Target, a transcriptional regulator from Bacillales: MTRQELQKLLTKKRTNLGYTHQEIADLLGTGITRQYYGMIEKGERRPSVNIAKKLGELLGINWTVFFE

Starting binder, a nanobody (VHH) of 120 residues: EVQLVESGGGLVQPGGSLRLSCAASGFTDSILATAWFRQAPGKEREFVAESWRSGVIDYGASVVGRFTMSRDDSKNTVYLQMNSLRAEDTAVYYCAAIVRGRNGRATRYWGQGTLVTVSS

Here is the predicted structure of the unmutated complex.
């Protein structure tokens, strides 16, 4: 999956569920900023496996999409 | 509606141990993660530990190596085993859960807290 395809998928899933970047960051845990999540959503930063698994649960996606 | 009830708090000497419990009731199949936070007097609420349904377990830096989180899915209960306790661990400990609602959106629910006092 390309960076652009990943960004489109993540943005669509988040917005369909009505989350802001800040709300996702708050649910991901302490020390996670909305800016850090924003970089992941844009494909500018690859999440750790643990963050990817949390995002998979929150967004209803297979966490392995971040590593394909 | 998910309800969380903490227990196991109390007074303990430095170097001692306690085990906290957080029992969940209600629509527990919708819980994605359960966590412990704590708040000491005059301080902001601090992350302690969390366990995600996916198998992810994370600890706060101040408690790594001393606290261990576990869960019993048959009882819808999570535990926090706190070892090598220090005075700075004195706080009200809160259980929290991330719960998926009917619309697929998750929100965080909080218990009422249990007091842990570490004092000689």
């Amino acid at each position: 999956m390309t960076r652009q395809e990943l960004q489109k998928l993540l943005t669509k899933k988040r917005t369909n569920l009505g989350y802001t970047h800040q709300e996702i960051a708050d649910l991901l845990g302490t020390g996670i900023t909305r800016q850090y999540y924003g970089m992941i959503e844009k494909g500018e930063r690859r999440p750790s496996v643990n963050i990817a698994k949390k995002l998979g649960e929150l967004l209803g996606i297979n966490w392995t999409v971040f590593f394909e | 509606e998910v309800q969380l009830v903490e227990s196991g708090g109390g007074l303990v000497q430095p170097g001692g141990s306690l085990r906290l419990s957080c029992a969940a009731s209600g629509f527990t199949d919708s819980i994605l993660a359960t966590a412990w936070f704590r708040q000491a007097p005059g301080k902001e609420r601090e992350f302690v530990a969390e366990s995600w349904r996916s198998g992810v377990i994370d600890y706060g830096a101040s408690v790594v190596g001393r606290f261990t989180m576990s869960r019993d899915d048959s009882k819808n209960t999570v535990y926090l085993q706190m070892n090598s306790l220090r005075a700075e661990d004195t706080a009200v400990y809160y259980c929290a859960a991330i719960v998926r609602g009917r619309n697929g959106r998750a929100t965080r629910y909080w218990g009422q807290g249990t007091l842990v006092t570490v004092s000689s």

The site had two mostly helical parts. One included target Leu17, Gly18, Tyr19, Glu23, Asp26 and Leu27 and faced the binder's CDR3 loop. The other included target Asn50, Lys53, Lys54, Glu57 and Leu58 and mainly faced CDR2. Numbering is sequential along each chain and follows no antibody scheme, and residues not marked as the target's belong to the binder.

None of these nanobodies was made or assayed, so every structure and binding effect is a prediction. Each variant was built from, and compared with, the best design so far, called the reference.

## Variant 1: I57L+N103S

Judged against the starting design, the I57L+N103S variant's predicted hold on the target was firmer. Position 57 in CDR2 made no lasting contact as either isoleucine or leucine, and position 103 in CDR3 only grazed target Leu17 before and after. The contacts did not explain the gain, and neither mutation could be credited alone. Both were carried forward.

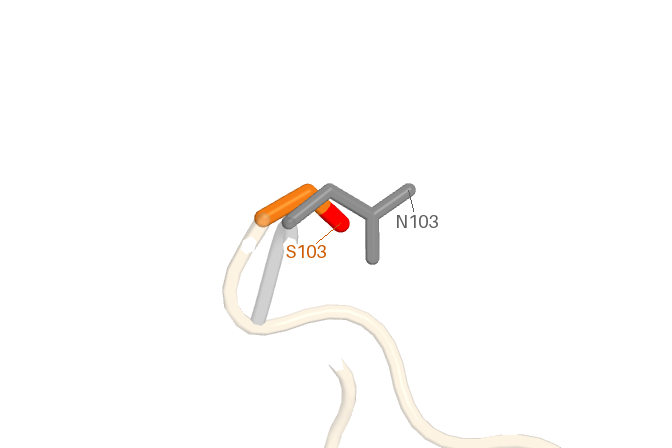
N103S, with the old side chain gray and the new one orange; target residues, blue in close-ups, are too distant to appear here. Each close-up shows one of several predicted models, with close polar atoms joined by dashes; some don't hold up in repeat predictions, and the text doesn't count them.

## Variant 2: S103Y

By the model's reckoning, the S103Y variant was about as good a binder as the reference. Tyr103 brushed target Leu17 just as serine had, so the aromatic ring apparently found no surface to lie against. Ser103 stayed.

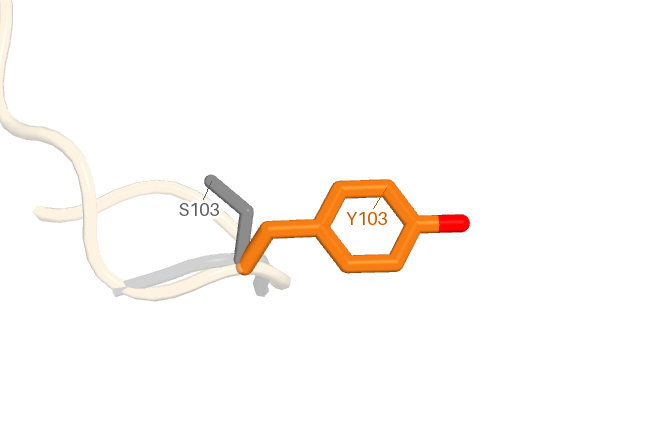
S103Y, with no target residue near enough to be drawn.

## Variant 3: R100F+G104L

Predicted affinity after R100F+G104L was greatly reduced. Arg100 in CDR3 had donated a hydrogen bond to the backbone of target Glu57. Phe100, whose side chain has no donor, only skimmed target Glu57 and Leu58, while Leu104 gained no real packing over glycine. The lost bond was a plausible cause, though a leucine in place of flexible glycine may also have strained the loop. Neither mutation was kept.

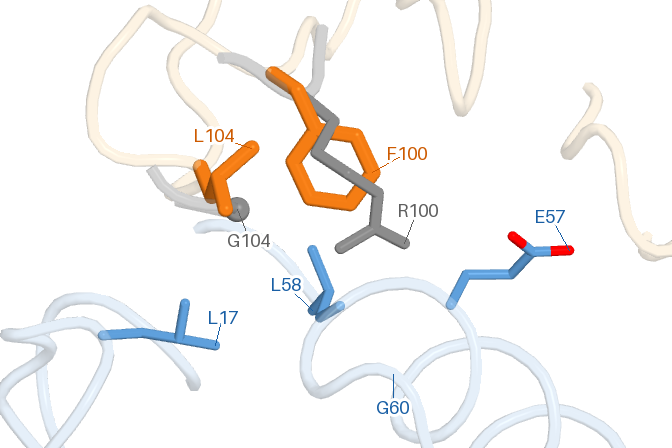
R100F+G104L beside target Leu17, Glu57, Leu58 and Gly60.

## Variant 4: R105K

Against the reference, the R105K variant's modelled grip was firmer. Arg105 in CDR3 had hydrogen-bonded to the backbone of target Gly18, rested on target Tyr19 and formed a salt bridge with target Glu23. Lys105 preserved all of this and also lay against target Gly18, suggesting that the slimmer cation fitted this target loop more closely. Elsewhere, a backbone hydrogen bond between Ser54 and target Glu57 disappeared. This variant became the reference.

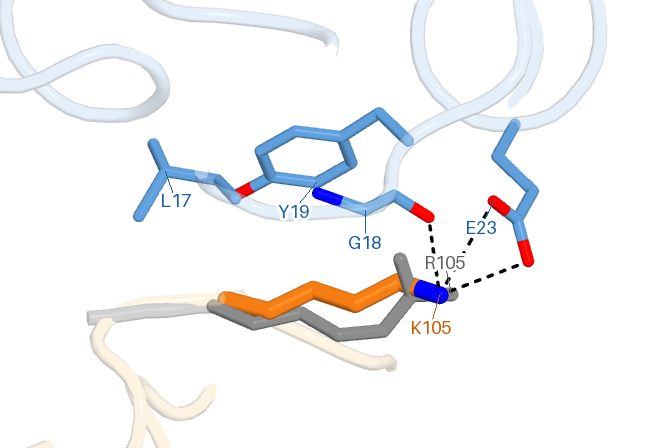
R105K with target Leu17, Gly18, Tyr19 and Glu23.

## Variant 5: L57T+K105R

The model rated L57T+K105R a weaker binder than the reference. Restoring arginine gave up the close fit against target Gly18, and Thr57, like leucine, had no stable partner on the target. The result agreed with the earlier preference for lysine at 105, although a cost from threonine could not be excluded. Leu57 and Lys105 remained.

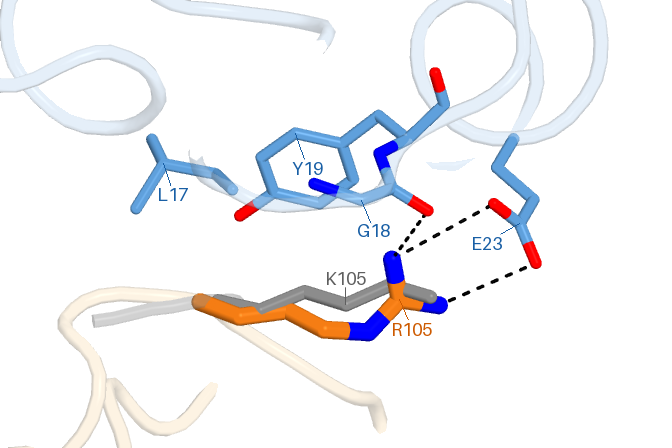
K105R with target Leu17, Gly18, Tyr19 and Glu23.

## Variant 6: V56D+R108N

Computed affinity after V56D+R108N fell sharply. Val56 in CDR2 had nestled against target Asn50, Lys53 and Lys54, and Arg108 in CDR3 had hydrogen-bonded to the backbone of target Asp26. The variant could not be placed reliably, so its contacts were unknown.

Aspartate might seem a natural partner for lysines, but much of a lysine is hydrocarbon, which valine may have suited better. Asparagine may also have been too short to replace arginine. The effects could not be separated, and both mutations were dropped.

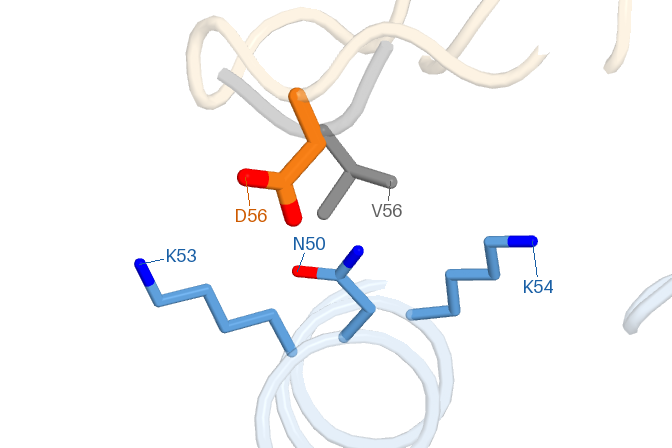
V56D laid onto the earlier design's pose, near target Asn50, Lys53 and Lys54.

## Variant 7: W52Q+T107M

Compared with the reference, the W52Q+T107M variant's predicted hold was far looser. Trp52 in CDR2 had spread across target Lys54, Glu57 and Leu58, whereas Thr107 in CDR3 had scarcely reached target Leu27. No trustworthy pose emerged for the variant. Glutamine cannot supply the broad, flat face of an indole ring, which made W52Q the likelier cause, though it was not isolated. The reference stood.

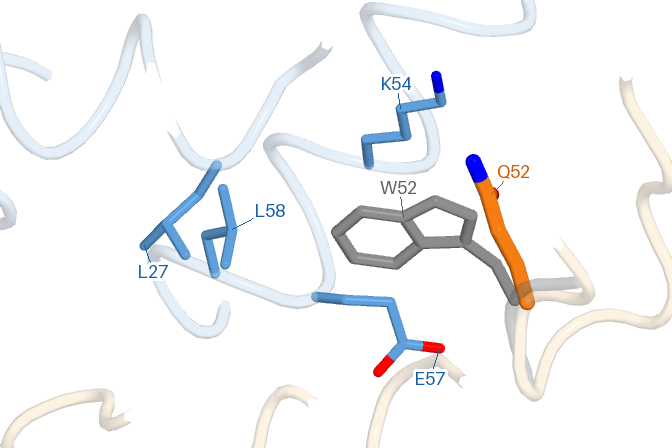
W52Q laid onto the earlier design's pose, near target Leu27, Lys54, Glu57 and Leu58.

## Variant 8: I98Y+R100K

As modelled, I98Y+R100K was a weaker binder than the reference. Tyr98 in CDR3 leaned on target Leu27 as isoleucine had, and Lys100 kept the hydrogen bond to the backbone of target Glu57. Ser54 even regained its backbone bond to that glutamate. The contacts therefore left the decline unexplained, and the pair was set aside.

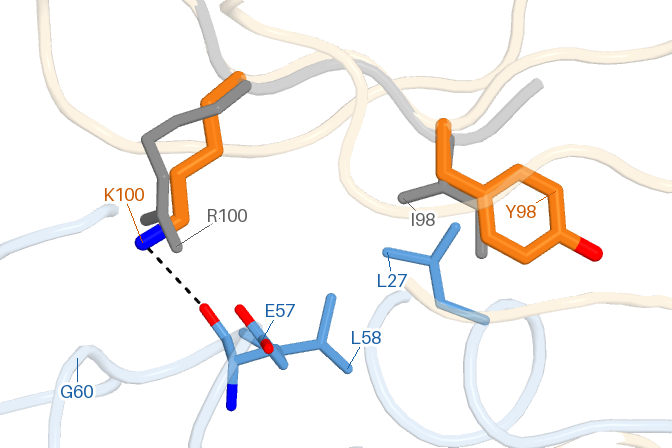
I98Y+R100K with target Leu27, Glu57, Leu58 and Gly60.

## Variant 9: A106M

Expected affinity after A106M was much lower. Ala106 in CDR3 had used its backbone to hydrogen-bond with target Tyr19. Met106 retained that bond and added packing against target Tyr19, Leu27 and Leu58, but Arg108 lost its bond to the backbone of target Asp26. The longer side chain may have displaced the loop, costing more than the new hydrophobic contact returned. Ala106 was retained.

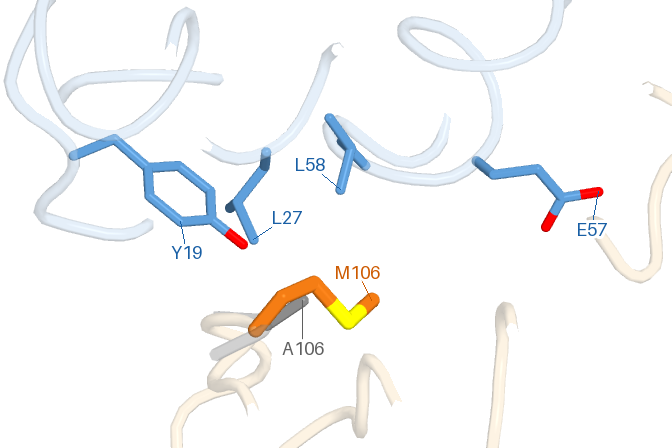
A106M among target Tyr19, Leu27, Glu57 and Leu58.

## Variant 10: S103W

Next to the reference, the S103W variant's computed hold was neither appreciably firmer nor looser. Even tryptophan made only the glancing contact with target Leu17 that serine had, and the return of the Ser54 backbone bond to target Glu57 brought no evident benefit. Together with S103Y, this suggested that position 103 lay at the rim, with room to spare. Serine stayed.

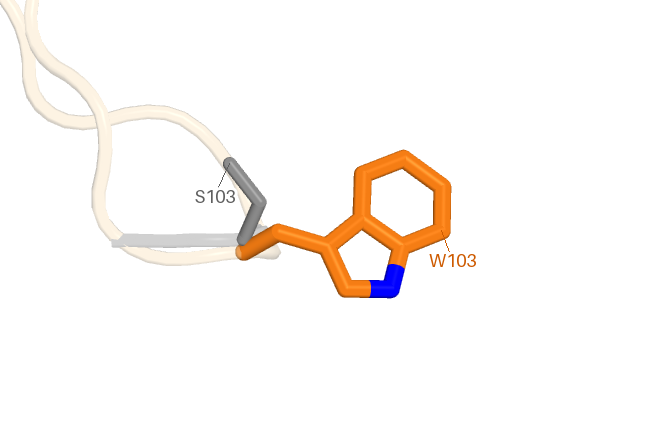
S103W, with no target residue close enough to be shown.

## Variant 11: S54V+D58E

By the model's estimate, S54V+D58E was a stronger binder than the reference. In CDR2, Ser54 had rested against target Glu57, and Val54 extended that contact to target Lys53. Glu58 maintained the salt bridge that aspartate had made with target Lys54. Valine may have covered the hydrocarbon stems of its charged neighbours, or the longer acid may have reached its partner more comfortably. Neither was tried alone, and both entered the reference.

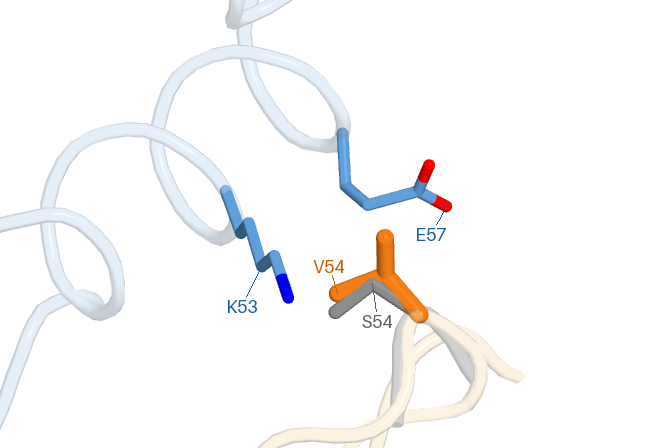
S54V beside target Lys53 and Glu57.

## Variant 12: E50R+V54T

Predicted affinity after E50R+V54T dropped steeply. Glu50 in CDR2 had formed a salt bridge with target Lys54, and Arg50 put a positive charge beside that same lysine. Thr54 still met target Glu57 but no longer target Lys53, while Arg53 gained some packing against target Glu57. Turning attraction into repulsion was probably the larger penalty, although threonine may have shared the blame. Both mutations were discarded.

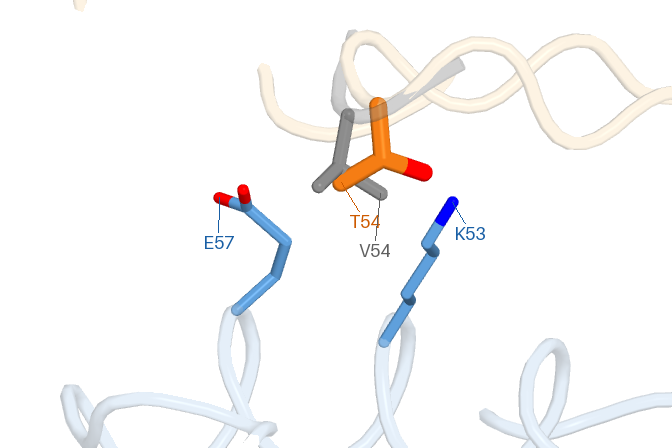
V54T beside target Lys53 and Glu57.

## Variant 13: G104S

Judged against the reference, the G104S variant's modelled hold was about the same. Gly104 had lightly touched target Leu17, Tyr19 and Leu58, and serine brushed only the first. Lys105 traded its hydrogen bond to target Gly18 for a backbone-to-backbone bond with target Leu17 and settled against target Glu23, while Leu32 picked up target Leu58. These shifts seemed to balance, so glycine was not essential here, but the reference kept it.

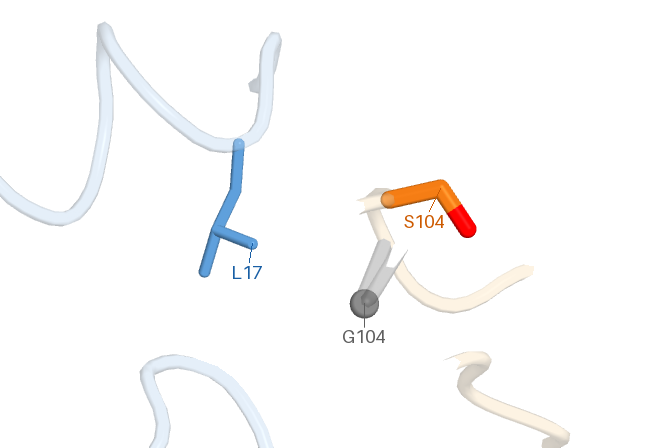
G104S near target Leu17.

## Variant 14: R100H+G104I

The model ranked R100H+G104I a far weaker binder than the reference. His100 lacked arginine's bond to the backbone of target Glu57 and merely grazed target Leu17, Tyr19 and Leu58. Ile104 made no persistent contact, and Lys105 lost its packing against target Gly18.

As in variant 3, removing Arg100 coincided with adding bulk at 104. Tolerance of a small serine did not establish that isoleucine would fit, so either mutation could have been responsible. Neither was adopted.

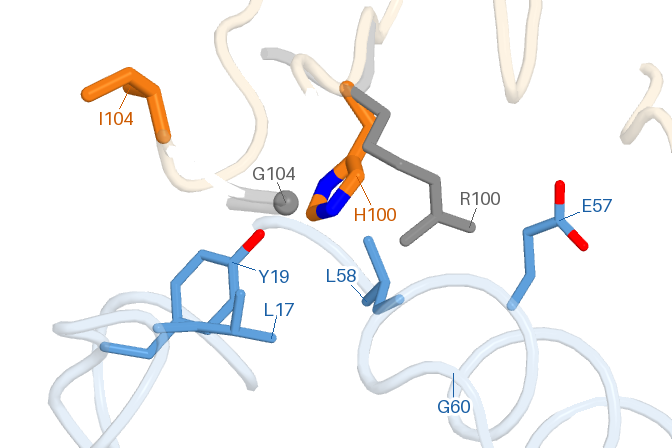
R100H+G104I with target Leu17, Tyr19, Glu57, Leu58 and Gly60.

## Variant 15: L57M+T107R

Computed affinity after L57M+T107R was essentially unchanged. Position 57 again had no consistent target contact, and Arg107, like threonine, only skimmed target Leu27. The added charge found no partner on the target, and the reference remained as it was.

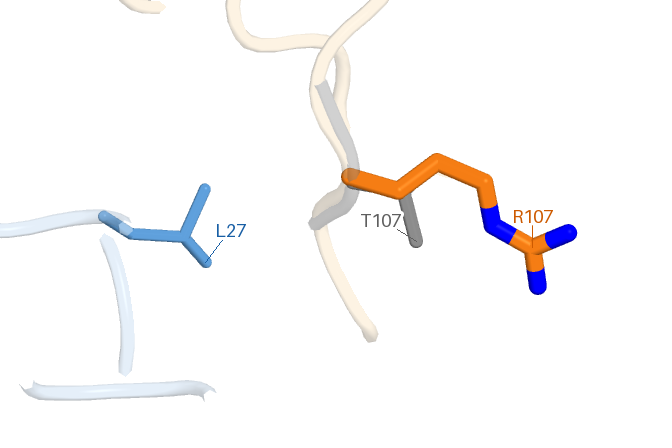
T107R near target Leu27.

## Variant 16: A106Y

Relative to the reference, the A106Y variant's predicted grip was looser. Tyr106 kept the backbone bond to target Tyr19 and pressed on target Leu58, and Val56 gained contact with target Lys54. However, target Glu57 lost its packing with Trp52, its salt bridge with Arg53 and its backbone hydrogen bond from Arg100.

Both larger residues at 106 thus appeared to gain local contact at the expense of interactions elsewhere. Size alone did not set the penalty, since tyrosine cost less than methionine. Alanine stayed.

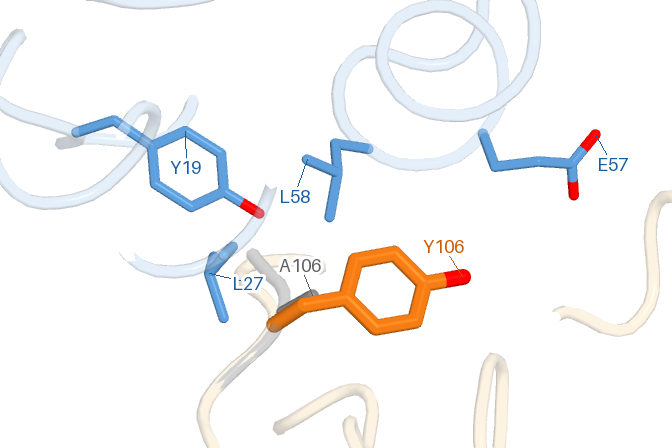
A106Y among target Tyr19, Leu27, Glu57 and Leu58.

## Variant 17: L32N

By the model's reckoning, L32N was a weaker binder than the reference. Leu32 in CDR1 had lain against target Glu57, which Asn32 hardly reached. A nonpolar side chain probably suited the glutamate's carbon stem better than a small polar amide did. Leucine was kept.

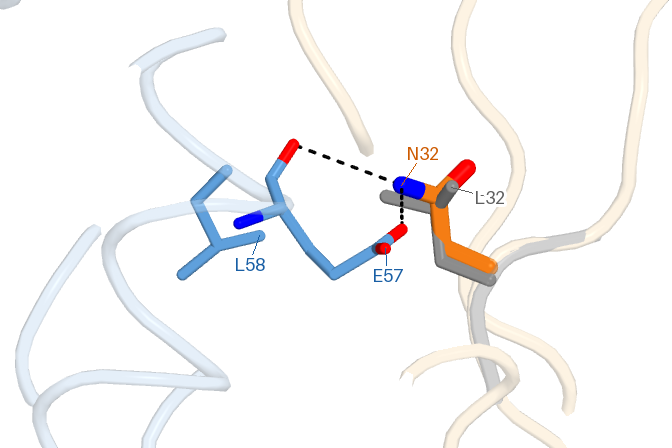
L32N beside target Glu57 and Leu58.

## The resulting design

The best design overall was variant 11, which carried S54V+I57L+D58E+N103S+R105K. It was predicted to bind far better than the starting nanobody, and its interface was modelled with confidence.

Final sequence: EVQLVESGGGLVQPGGSLRLSCAASGFTDSILATAWFRQAPGKEREFVAESWRVGVLEYGASVVGRFTMSRDDSKNTVYLQMNSLRAEDTAVYYCAAIVRGRSGKATRYWGQGTLVTVSS

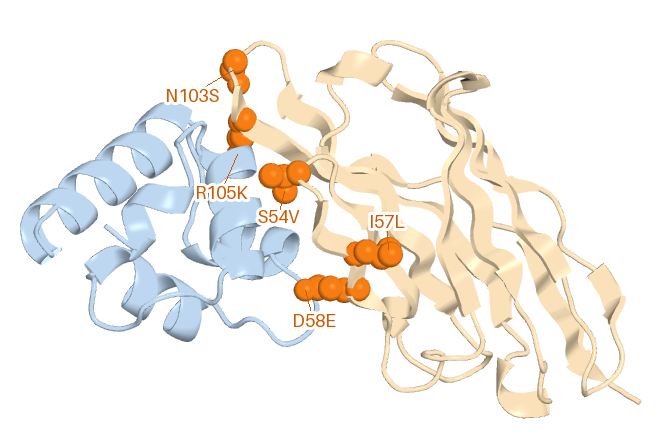
The whole final complex, with the target pale blue, the binder pale orange and the side chains that differ from the start as orange spheres.

## What this target wants from a binder

Along the target helix bearing Lys53, Lys54 and Glu57, the predictions favored nonpolar cover combined with complementary charge. Leu32, Trp52, Val54 and Val56 supplied the cover, acids at 50 and 58 paired with target Lys54, and Arg53 paired with target Glu57.

In CDR3, they favored lysine at 105 for target Gly18, Tyr19 and Glu23, and a small alanine at 106. They also favored keeping Ile98 on target Leu27, with arginines at 100 and 108 reaching the target backbone. Only the preferences at 32, 105 and 106 rested on single mutations; the rest were inferred from paired mutations or contacts. Positions 57, 103 and 107 had little or no contact and accepted some variety.

The predictions argued against bulk at 106 and a small polar residue at 32. With less certainty about the individual cause, they also disfavored a positive charge at 50, polar replacements at 52 or 56, and losing Arg100 while enlarging 104. Added packing was favored only where the existing salt bridges and the arginines' bonds to the target backbone survived.